# A nanobody against a Planctomycetia transcriptional regulator

The starting design was a 119-residue nanobody that sat across a largely helical surface of its target, a transcriptional regulator from Planctomycetia (possibly a single domain of it). All structures and binding outcomes here were predictions, with no experiment behind them.

Target sequence: MTTFGKRLRELRKERDLSQKALAEKVAINFTYLSKIETERLDFAQFPSEELICKLASVLDTDKDELLILAKKIPAKIKERVFERPEVFAALADCDDKTLDSLISQIGKPHRKKLKTV

Starting nanobody: QVQLVESGGGLVQAGGSLRLSCTASGRNLSSYNYAWFRQAPGKEREFLATVFQVVGRSYYMDSVKGRFTISRDKGKNTVYLQMDSLKPEDTAVYYCTAYRGFTLRVDYWGQGTQVTVSS

Co-folded model of the target and the binder:
Amino acid sequence: MTTFGKRLRELRKERDLSQKALAEKVAINFTYLSKIETERLDFAQFPSEELICKLASVLDTDKDELLILAKKIPAKIKERVFERPEVFAALADCDDKTLDSLISQIGKPHRKKLKTV
Amino acid sequence: QVQLVESGGGLVQAGGSLRLSCTASGRNLSSYNYAWFRQAPGKEREFLATVFQVVGRSYYMDSVKGRFTISRDKGKNTVYLQMDSLKPEDTAVYYCTAYRGFTLRVDYWGQGTQVTVSS
């Protein structure tokens, strides 16, 4: 799969931004941005959620995609885990075929109307 | 400004195949996810297939799984829907769409291409 660094580079190039231009827009060191894109960071140096959200805003892209690639769980998903821990525990044990089936069901219209008027 | 243009629709006999194409113009959409939808006469618009670009996984509705294949060229400018073993119930207007992230909140819709499958 793609990585955070590779995705960030792709999104930056899609906007025709140099590394220096992007680093300036999000107020970070150019060398740090270069290390992010080339995947030359220790875990402790990895971008914060705040920086990732700023990058997503400047690049006009979905922040949750970048957060997941950075191995950070978006707040909405984390909140649902805390509300429904039994569901996510069960999902963690599902094989890929079962997960694919569930995703297909979510794509269907929810139209259950029981009216006798 | 941004346009998704479908092509490859037409009339085909049941059991036949068609390949739909969709090309984006007006903006670079190489970072977007693409999805195919269809709408049969008198029915609601129906999701068919997508690929989530960052995870590289394709997802299909059960009605088309094993018969339809979504794919994308290396330039990410063109997305395809290969439709095999076509049935009369596949008759619909087919829409190419583009969206971002993991939620099918469509940012751009194509104008649609008619597919008609005769008995």

Numbering runs sequentially along each chain rather than by an antibody scheme. CDR1 lay against target Arg7 and Glu14, and its Arg27 formed a salt bridge with target Asp60. In CDR2, Val54 rested on target Arg7, Glu65 and Leu69, and Tyr59 on target Asp100 and Ile103. In CDR3, Arg100 also paired with target Asp60, while Phe102 covered target Glu65 and Ile68.

A script chose the edits. Each candidate was built on, and compared with, the best design so far, called the parent.

## CDR3 and the acidic patch

Binding-wise, the Gly56Ser/Arg57Pro/Arg100Pro candidate was predicted to be severely impaired. It could not be placed reliably on the target. Binder Gly56 and Arg57 had made no lasting contact, whereas Arg100 had both a salt bridge and a backbone hydrogen bond with target Asp60. Proline can supply neither, though the CDR2 edits might also have distorted their loop.

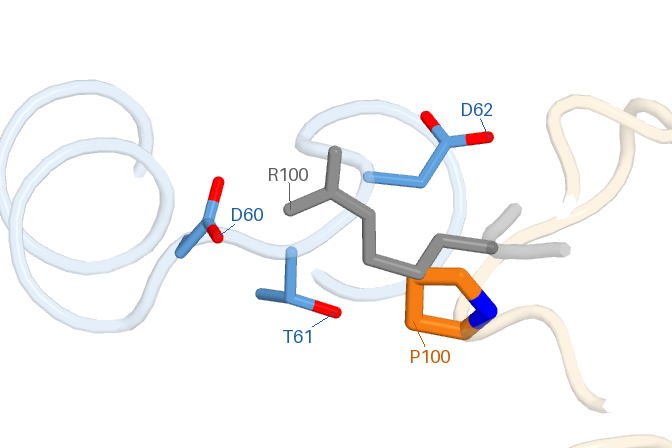
Arg100Pro near target Asp60, Thr61 and Asp62, with the old side chain gray, the new one orange and target residues blue. Only one of the repeated predictions is pictured each time, with dashes for its possible hydrogen bonds; the discussion ignores those that don't recur across predictions.

Per the model, Asn28Asp/Gly101Asp/Phe102Pro probably impaired recognition severely. No dependable pose emerged. The new aspartates replaced residues beside target Glu14, Asp62 and Glu65, so charge repulsion was plausible, and proline removed the ring covering target Ile68.

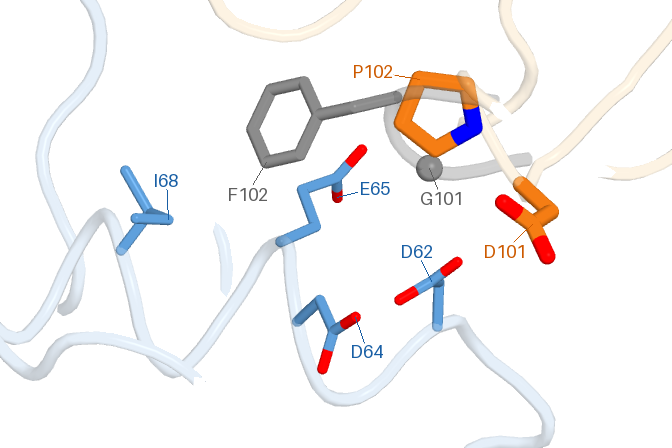
Phe102Pro and Gly101Asp, laid onto the parent's pose, with target Asp62, Asp64, Glu65 and Ile68.

With Arg27Val/Arg100Pro, binding was expected to stay about level with the parent. Both salt bridges to target Asp60 disappeared, but so did the like-charge approach of binder Arg27 to target Arg15. In a shifted pose, binder Asn28 hydrogen-bonded to Asp60, perhaps compensating. Arg100 was therefore replaceable in this setting, although the parent was kept.

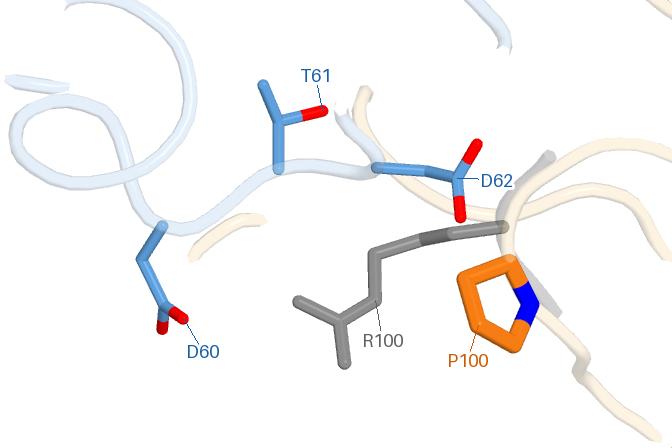
Arg100Pro with target Asp60, Thr61 and Asp62.

Applied to the parent, Tyr59Trp/Phe102Ser strongly disfavored predicted binding. The placement became uncertain. Tryptophan may have been too large against target Asp100 and Ile103, or serine too small and polar to replace phenylalanine over target Ile68.

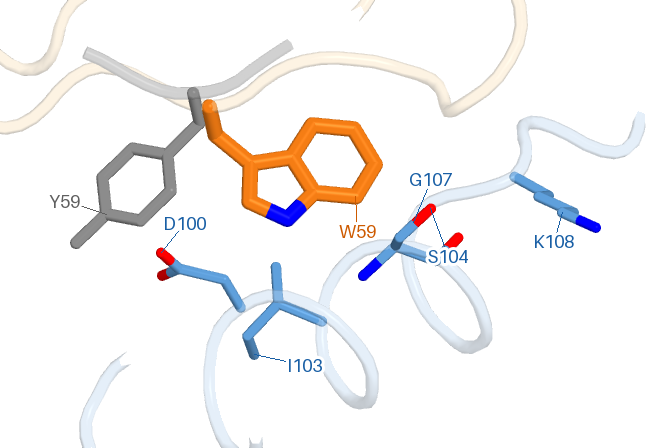
Tyr59Trp with target Asp100, Ile103, Ser104, Gly107 and Lys108.

## The loops around target Arg7 and Glu14

Adding Asn28Ser/Ser30His/Val54Thr was expected to make binding much weaker. The model found no convincing pose. Binder Asn28 and Ser30 had both met target Glu14, where histidine might have been too bulky. Threonine kept the shape of Val54 but brought a hydroxyl to a partly nonpolar contact with target Leu69.

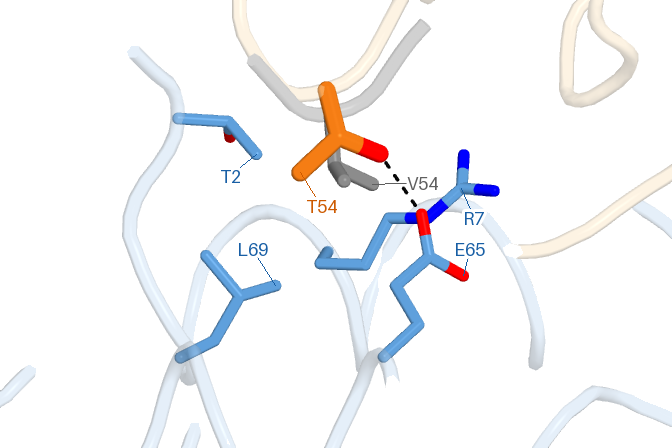
Val54Thr with target Thr2, Arg7, Glu65 and Leu69.

Binding-wise, the Val54Ala/Leu104Phe candidate was predicted to be improved. The pose shifted, and Ala54 gave up target Leu69, kept Arg7 and Glu65, and formed a main-chain hydrogen bond with Thr2. Binder Leu104 had lacked a steady partner, but Phe104 lay against target Gly107 and hydrogen-bonded through its backbone to His110. A smaller CDR2 side chain may have allowed a closer approach while the ring added buried surface, though their contributions were not separated. This candidate became the parent.

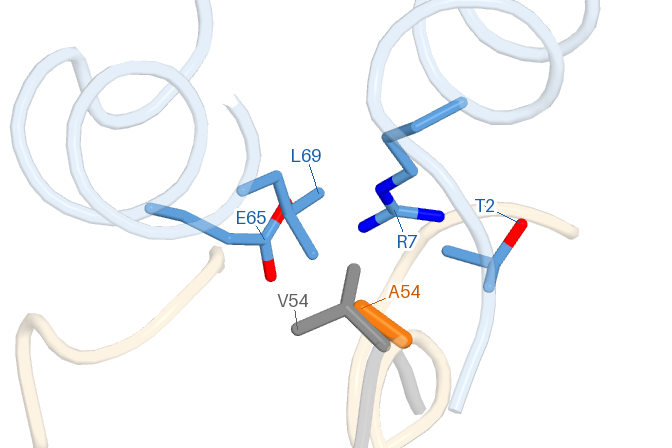
Val54Ala with target Thr2, Arg7, Glu65 and Leu69.

Per the model, Asn28Leu/Tyr99Trp probably impaired recognition. Leu28 only grazed target Glu14 and Arg15, and Trp99 lost the tyrosine's contact with target Pro109. As the pose moved, binder Ser31 lost its hydrogen bonds to target Arg7 and Glu14. Leucine seemed poorly matched to this charged surface.

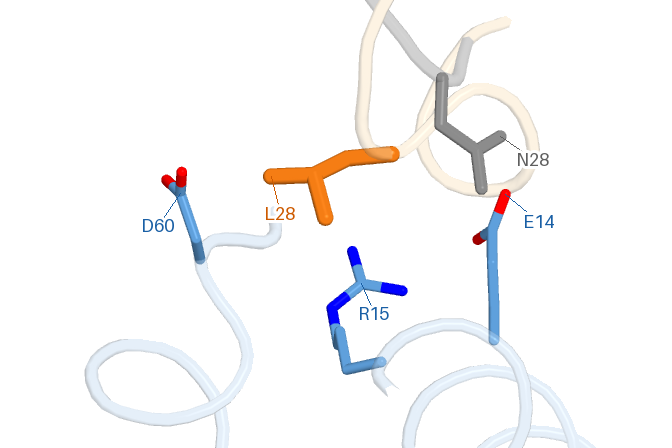
Asn28Leu, with the old binder laid onto the new pose, beside target Glu14, Arg15 and Asp60.

With Gln53Arg/Val55Leu/Tyr99Asp, binding was expected to fall far below the parent's. No reliable complex was obtained. Binder Gln53 had hydrogen-bonded to target Glu10, Val55 had brushed Met1, and Tyr99 had rested on Pro109. Arginine might have been repelled by nearby target Arg7, but the cause remained unresolved.

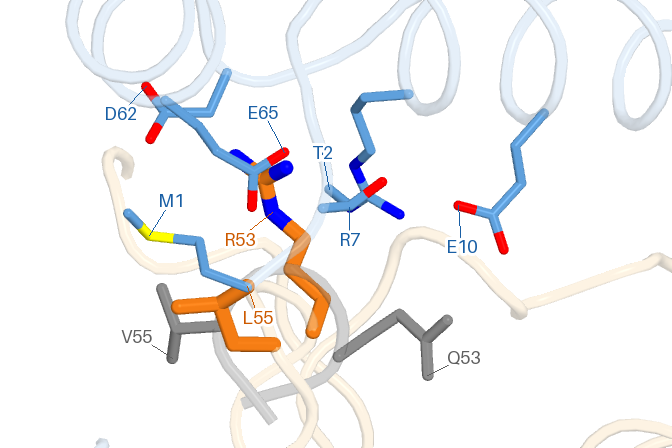
Gln53Arg and Val55Leu, laid onto the parent's pose, with target Met1, Thr2, Arg7, Glu10, Asp62 and Glu65.

Applied to the parent, Leu29Val/Gln53Trp/Tyr99Lys favored predicted binding. Val29 gained a backbone hydrogen bond to target Glu14, which leucine had only skimmed. Trp53 traded the bond to target Glu10 for a glancing contact with Arg7, and Lys99 had no steady partner, so these two explained little directly. The benefit may have come from the reseating of CDR1: Asn28 now lay against target Arg15 and hydrogen-bonded to Asp60, while the Ser30 backbone engaged target Arg7. All three edits were carried forward.

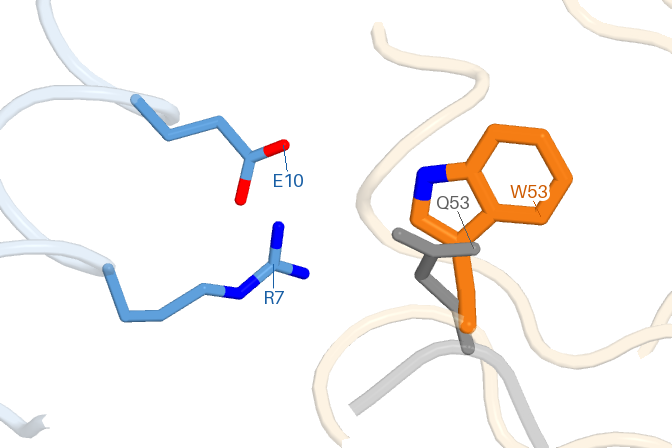
Gln53Trp with target Arg7 and Glu10.

## Target Asp60 and the C-terminal helix

Adding Ser30His/Arg100Lys/Phe104Trp was expected to make binding much weaker. His30 still touched target Glu14 but lost serine's hydrogen bonds to it. Lys100 kept the salt bridge to target Asp60 without arginine's packing or backbone bond. Phe104 had by then been lying across target Ile103, Ile106 and Gly107, and tryptophan retained only Ile103. Even the chemically similar replacements thus fitted less completely.

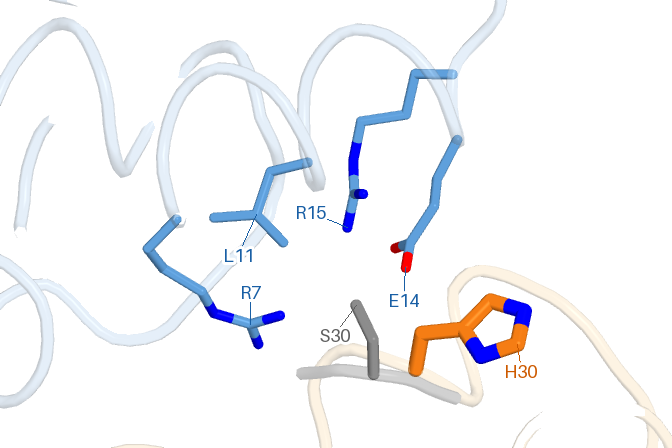
Ser30His with target Arg7, Leu11, Glu14 and Arg15.

Binding-wise, the Ala54Glu/Arg57Phe/Arg100Asp candidate was predicted to be severely impaired. Its pose was unresolved. The edits removed the arginines that paired with target Asp100 and Asp60, and put like charge beside the latter. Glu54 also brought bulk to the spot where alanine had met target Arg7.

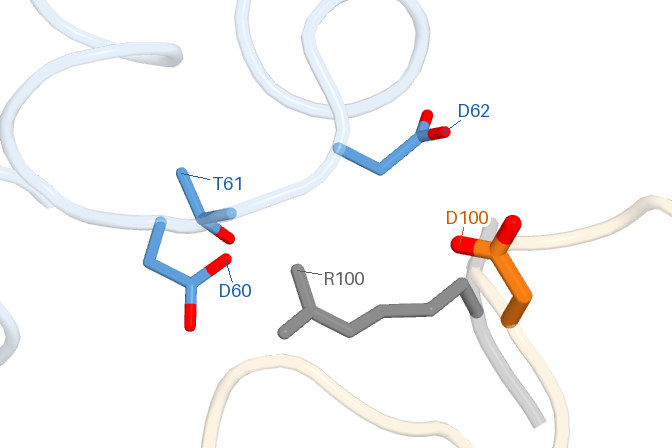
Arg100Asp, laid onto the parent's pose, with target Asp60, Thr61 and Asp62.

Per the model, Tyr59Gln/Gly101Gln probably impaired recognition severely. It yielded no trustworthy placement. Glutamine removed the ring resting on target Ile103 and, at binder position 101, added a side chain where glycine had skirted target Asp62 and Glu65. Lost packing or a strained loop could have been responsible.

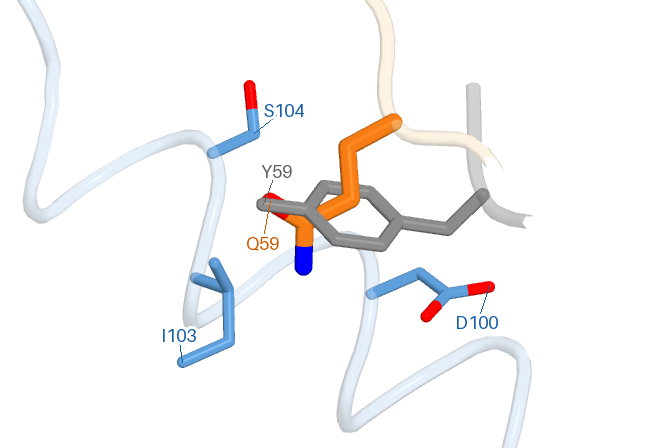
Tyr59Gln with target Asp100, Ile103 and Ser104.

With Gly101Leu/Phe104Met, binding was expected to decrease sharply relative to the parent. Leu101 did gain contacts with target Asp62 and Glu65. However, Met104 no longer held the helix at target Ile103, Ile106 and Gly107, and binder Val29 and Ser30 lost their backbone bonds to target Glu14. The local gain apparently did not offset these losses.

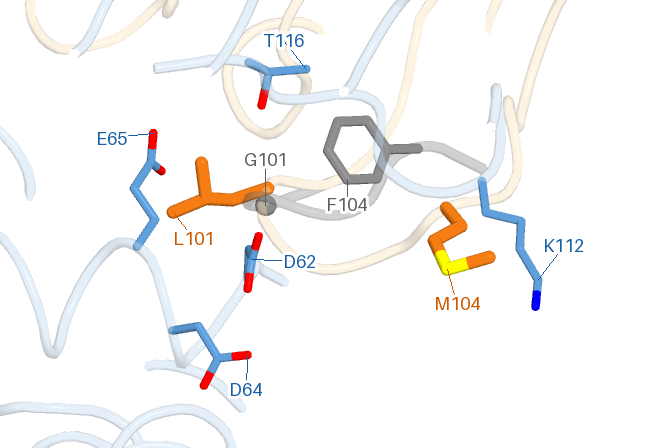
Phe104Met and Gly101Leu, with the old binder laid onto the new pose, and target Asp62, Asp64, Glu65, Lys112 and Thr116.

## CDR1 and CDR2 beside the N-terminal helix

Applied to the parent, Asn28Thr/Val29Ser disfavored predicted binding. Ser29 added a side-chain hydrogen bond to target Glu14, but the shorter Thr28 merely touched target Asp60, where asparagine had hydrogen-bonded. Binder Lys65 also lost its salt bridge to target Asp100, and Ala54 left target Arg7 for Glu65 and Leu69, suggesting effects beyond CDR1.

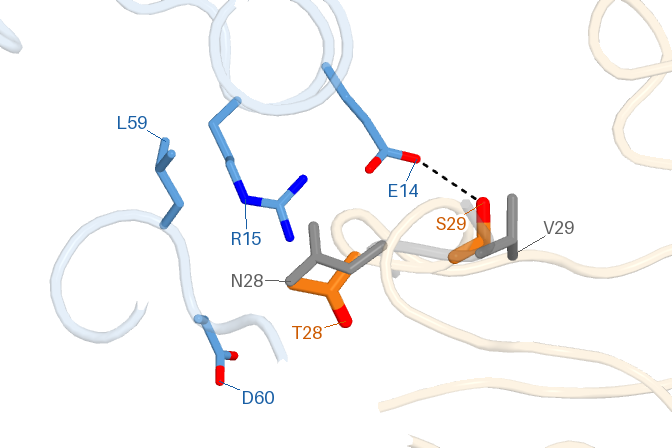
Asn28Thr and Val29Ser with target Glu14, Arg15, Leu59 and Asp60.

Adding Ala54Glu/Arg100Thr was expected to make binding much weaker. No pose could be assigned with confidence. Glutamate might have paired with target Arg7, but target Glu10 and Glu65 were also nearby, and threonine could not replace the salt bridge to target Asp60.

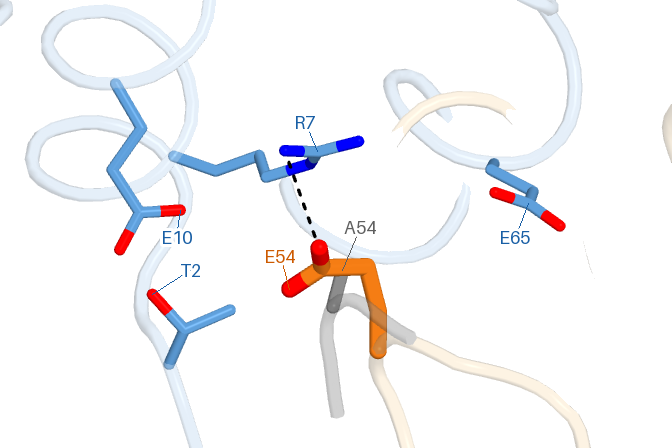
Ala54Glu with target Thr2, Arg7, Glu10 and Glu65.

Binding-wise, the Val29Ile/Phe52Val/Arg100Asn candidate was predicted to be severely impaired. It too lacked a credible pose. Binder Val29 had bonded to target Glu14 through its backbone, and Phe52 had only brushed target Glu65. The lost charge opposite target Asp60 was the most visible suspect, although a smaller residue 52 might have loosened CDR2.

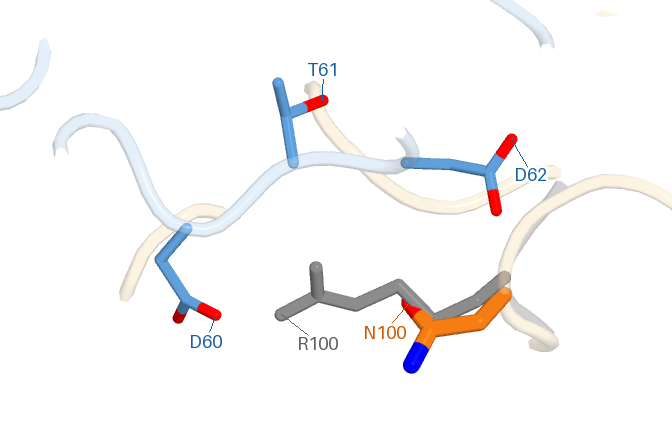
Arg100Asn, laid onto the parent's pose, with target Asp60, Thr61 and Asp62.

Per the model, Ala54His/Val55His/Phe104Met probably impaired recognition severely. His54 reached target Thr2 and Leu69 as well as Arg7, while His55 lost valine's faint contacts. Met104 again let go of the target helix, and binder Lys65 lost its salt bridge to target Asp100. This repetition suggested that methionine was a poor substitute for the ring.

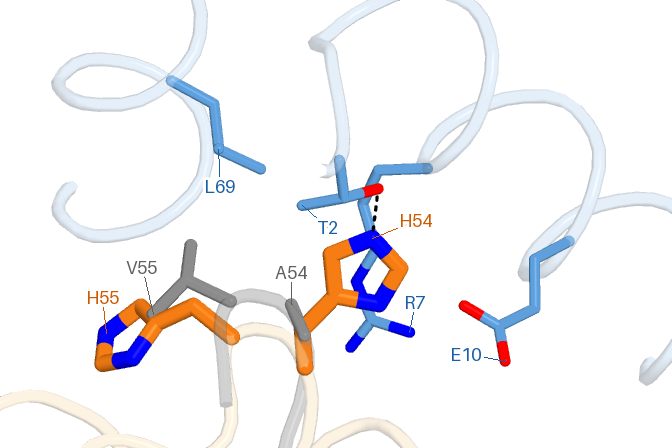
Ala54His and Val55His with target Thr2, Arg7, Glu10 and Leu69.

## What the target wants from a binder

The best design combined Val54Ala/Leu104Phe with Leu29Val/Gln53Trp/Tyr99Lys. It was predicted to bind far better than the start, with moderate confidence in the modelled interface.

Final nanobody: QVQLVESGGGLVQAGGSLRLSCTASGRNVSSYNYAWFRQAPGKEREFLATVFWAVGRSYYMDSVKGRFTISRDKGKNTVYLQMDSLKPEDTAVYYCTAKRGFTFRVDYWGQGTQVTVSS

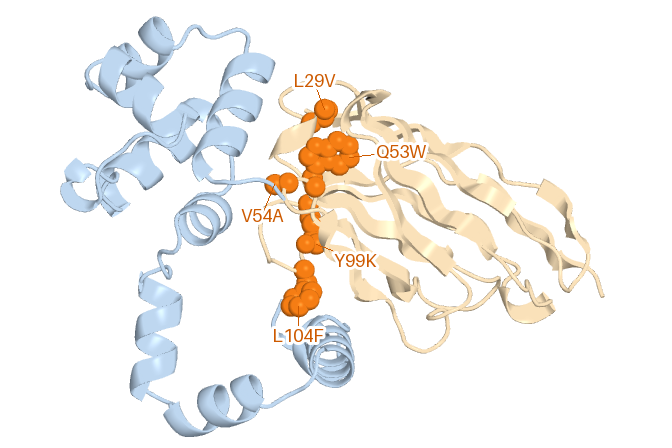
The final complex, with the target pale blue, the binder pale orange and side chains that differ from the start as orange spheres.

The predictions favored a polar CDR1 with compact side chains. Asn28, Val29, Ser30 and Ser31 together supplied backbone and side-chain hydrogen bonds to target Arg7, Glu14, Arg15, Asp60 and Thr61. Positive residues suited the acidic sites, with binder Arg100 at target Asp60, Arg57 and Lys65 at target Asp100, and Lys74 at target Glu10. Arg100 was replaced without predicted cost only once, alongside Arg27Val.

Aromatic rings were favored on the nonpolar patches: binder Phe102 over target Ile68, Tyr59 on target Ile103, and Phe104 across target Ile103, Ile106 and Gly107. Small residues were preferred at binder positions 54 and 101.

The predictions argued against new negative charge beside the acidic patch, bulk at binder positions 30, 54 and 101, and replacing those rings, even with tryptophan. Every candidate carried several edits, so these single-position preferences remain inferences.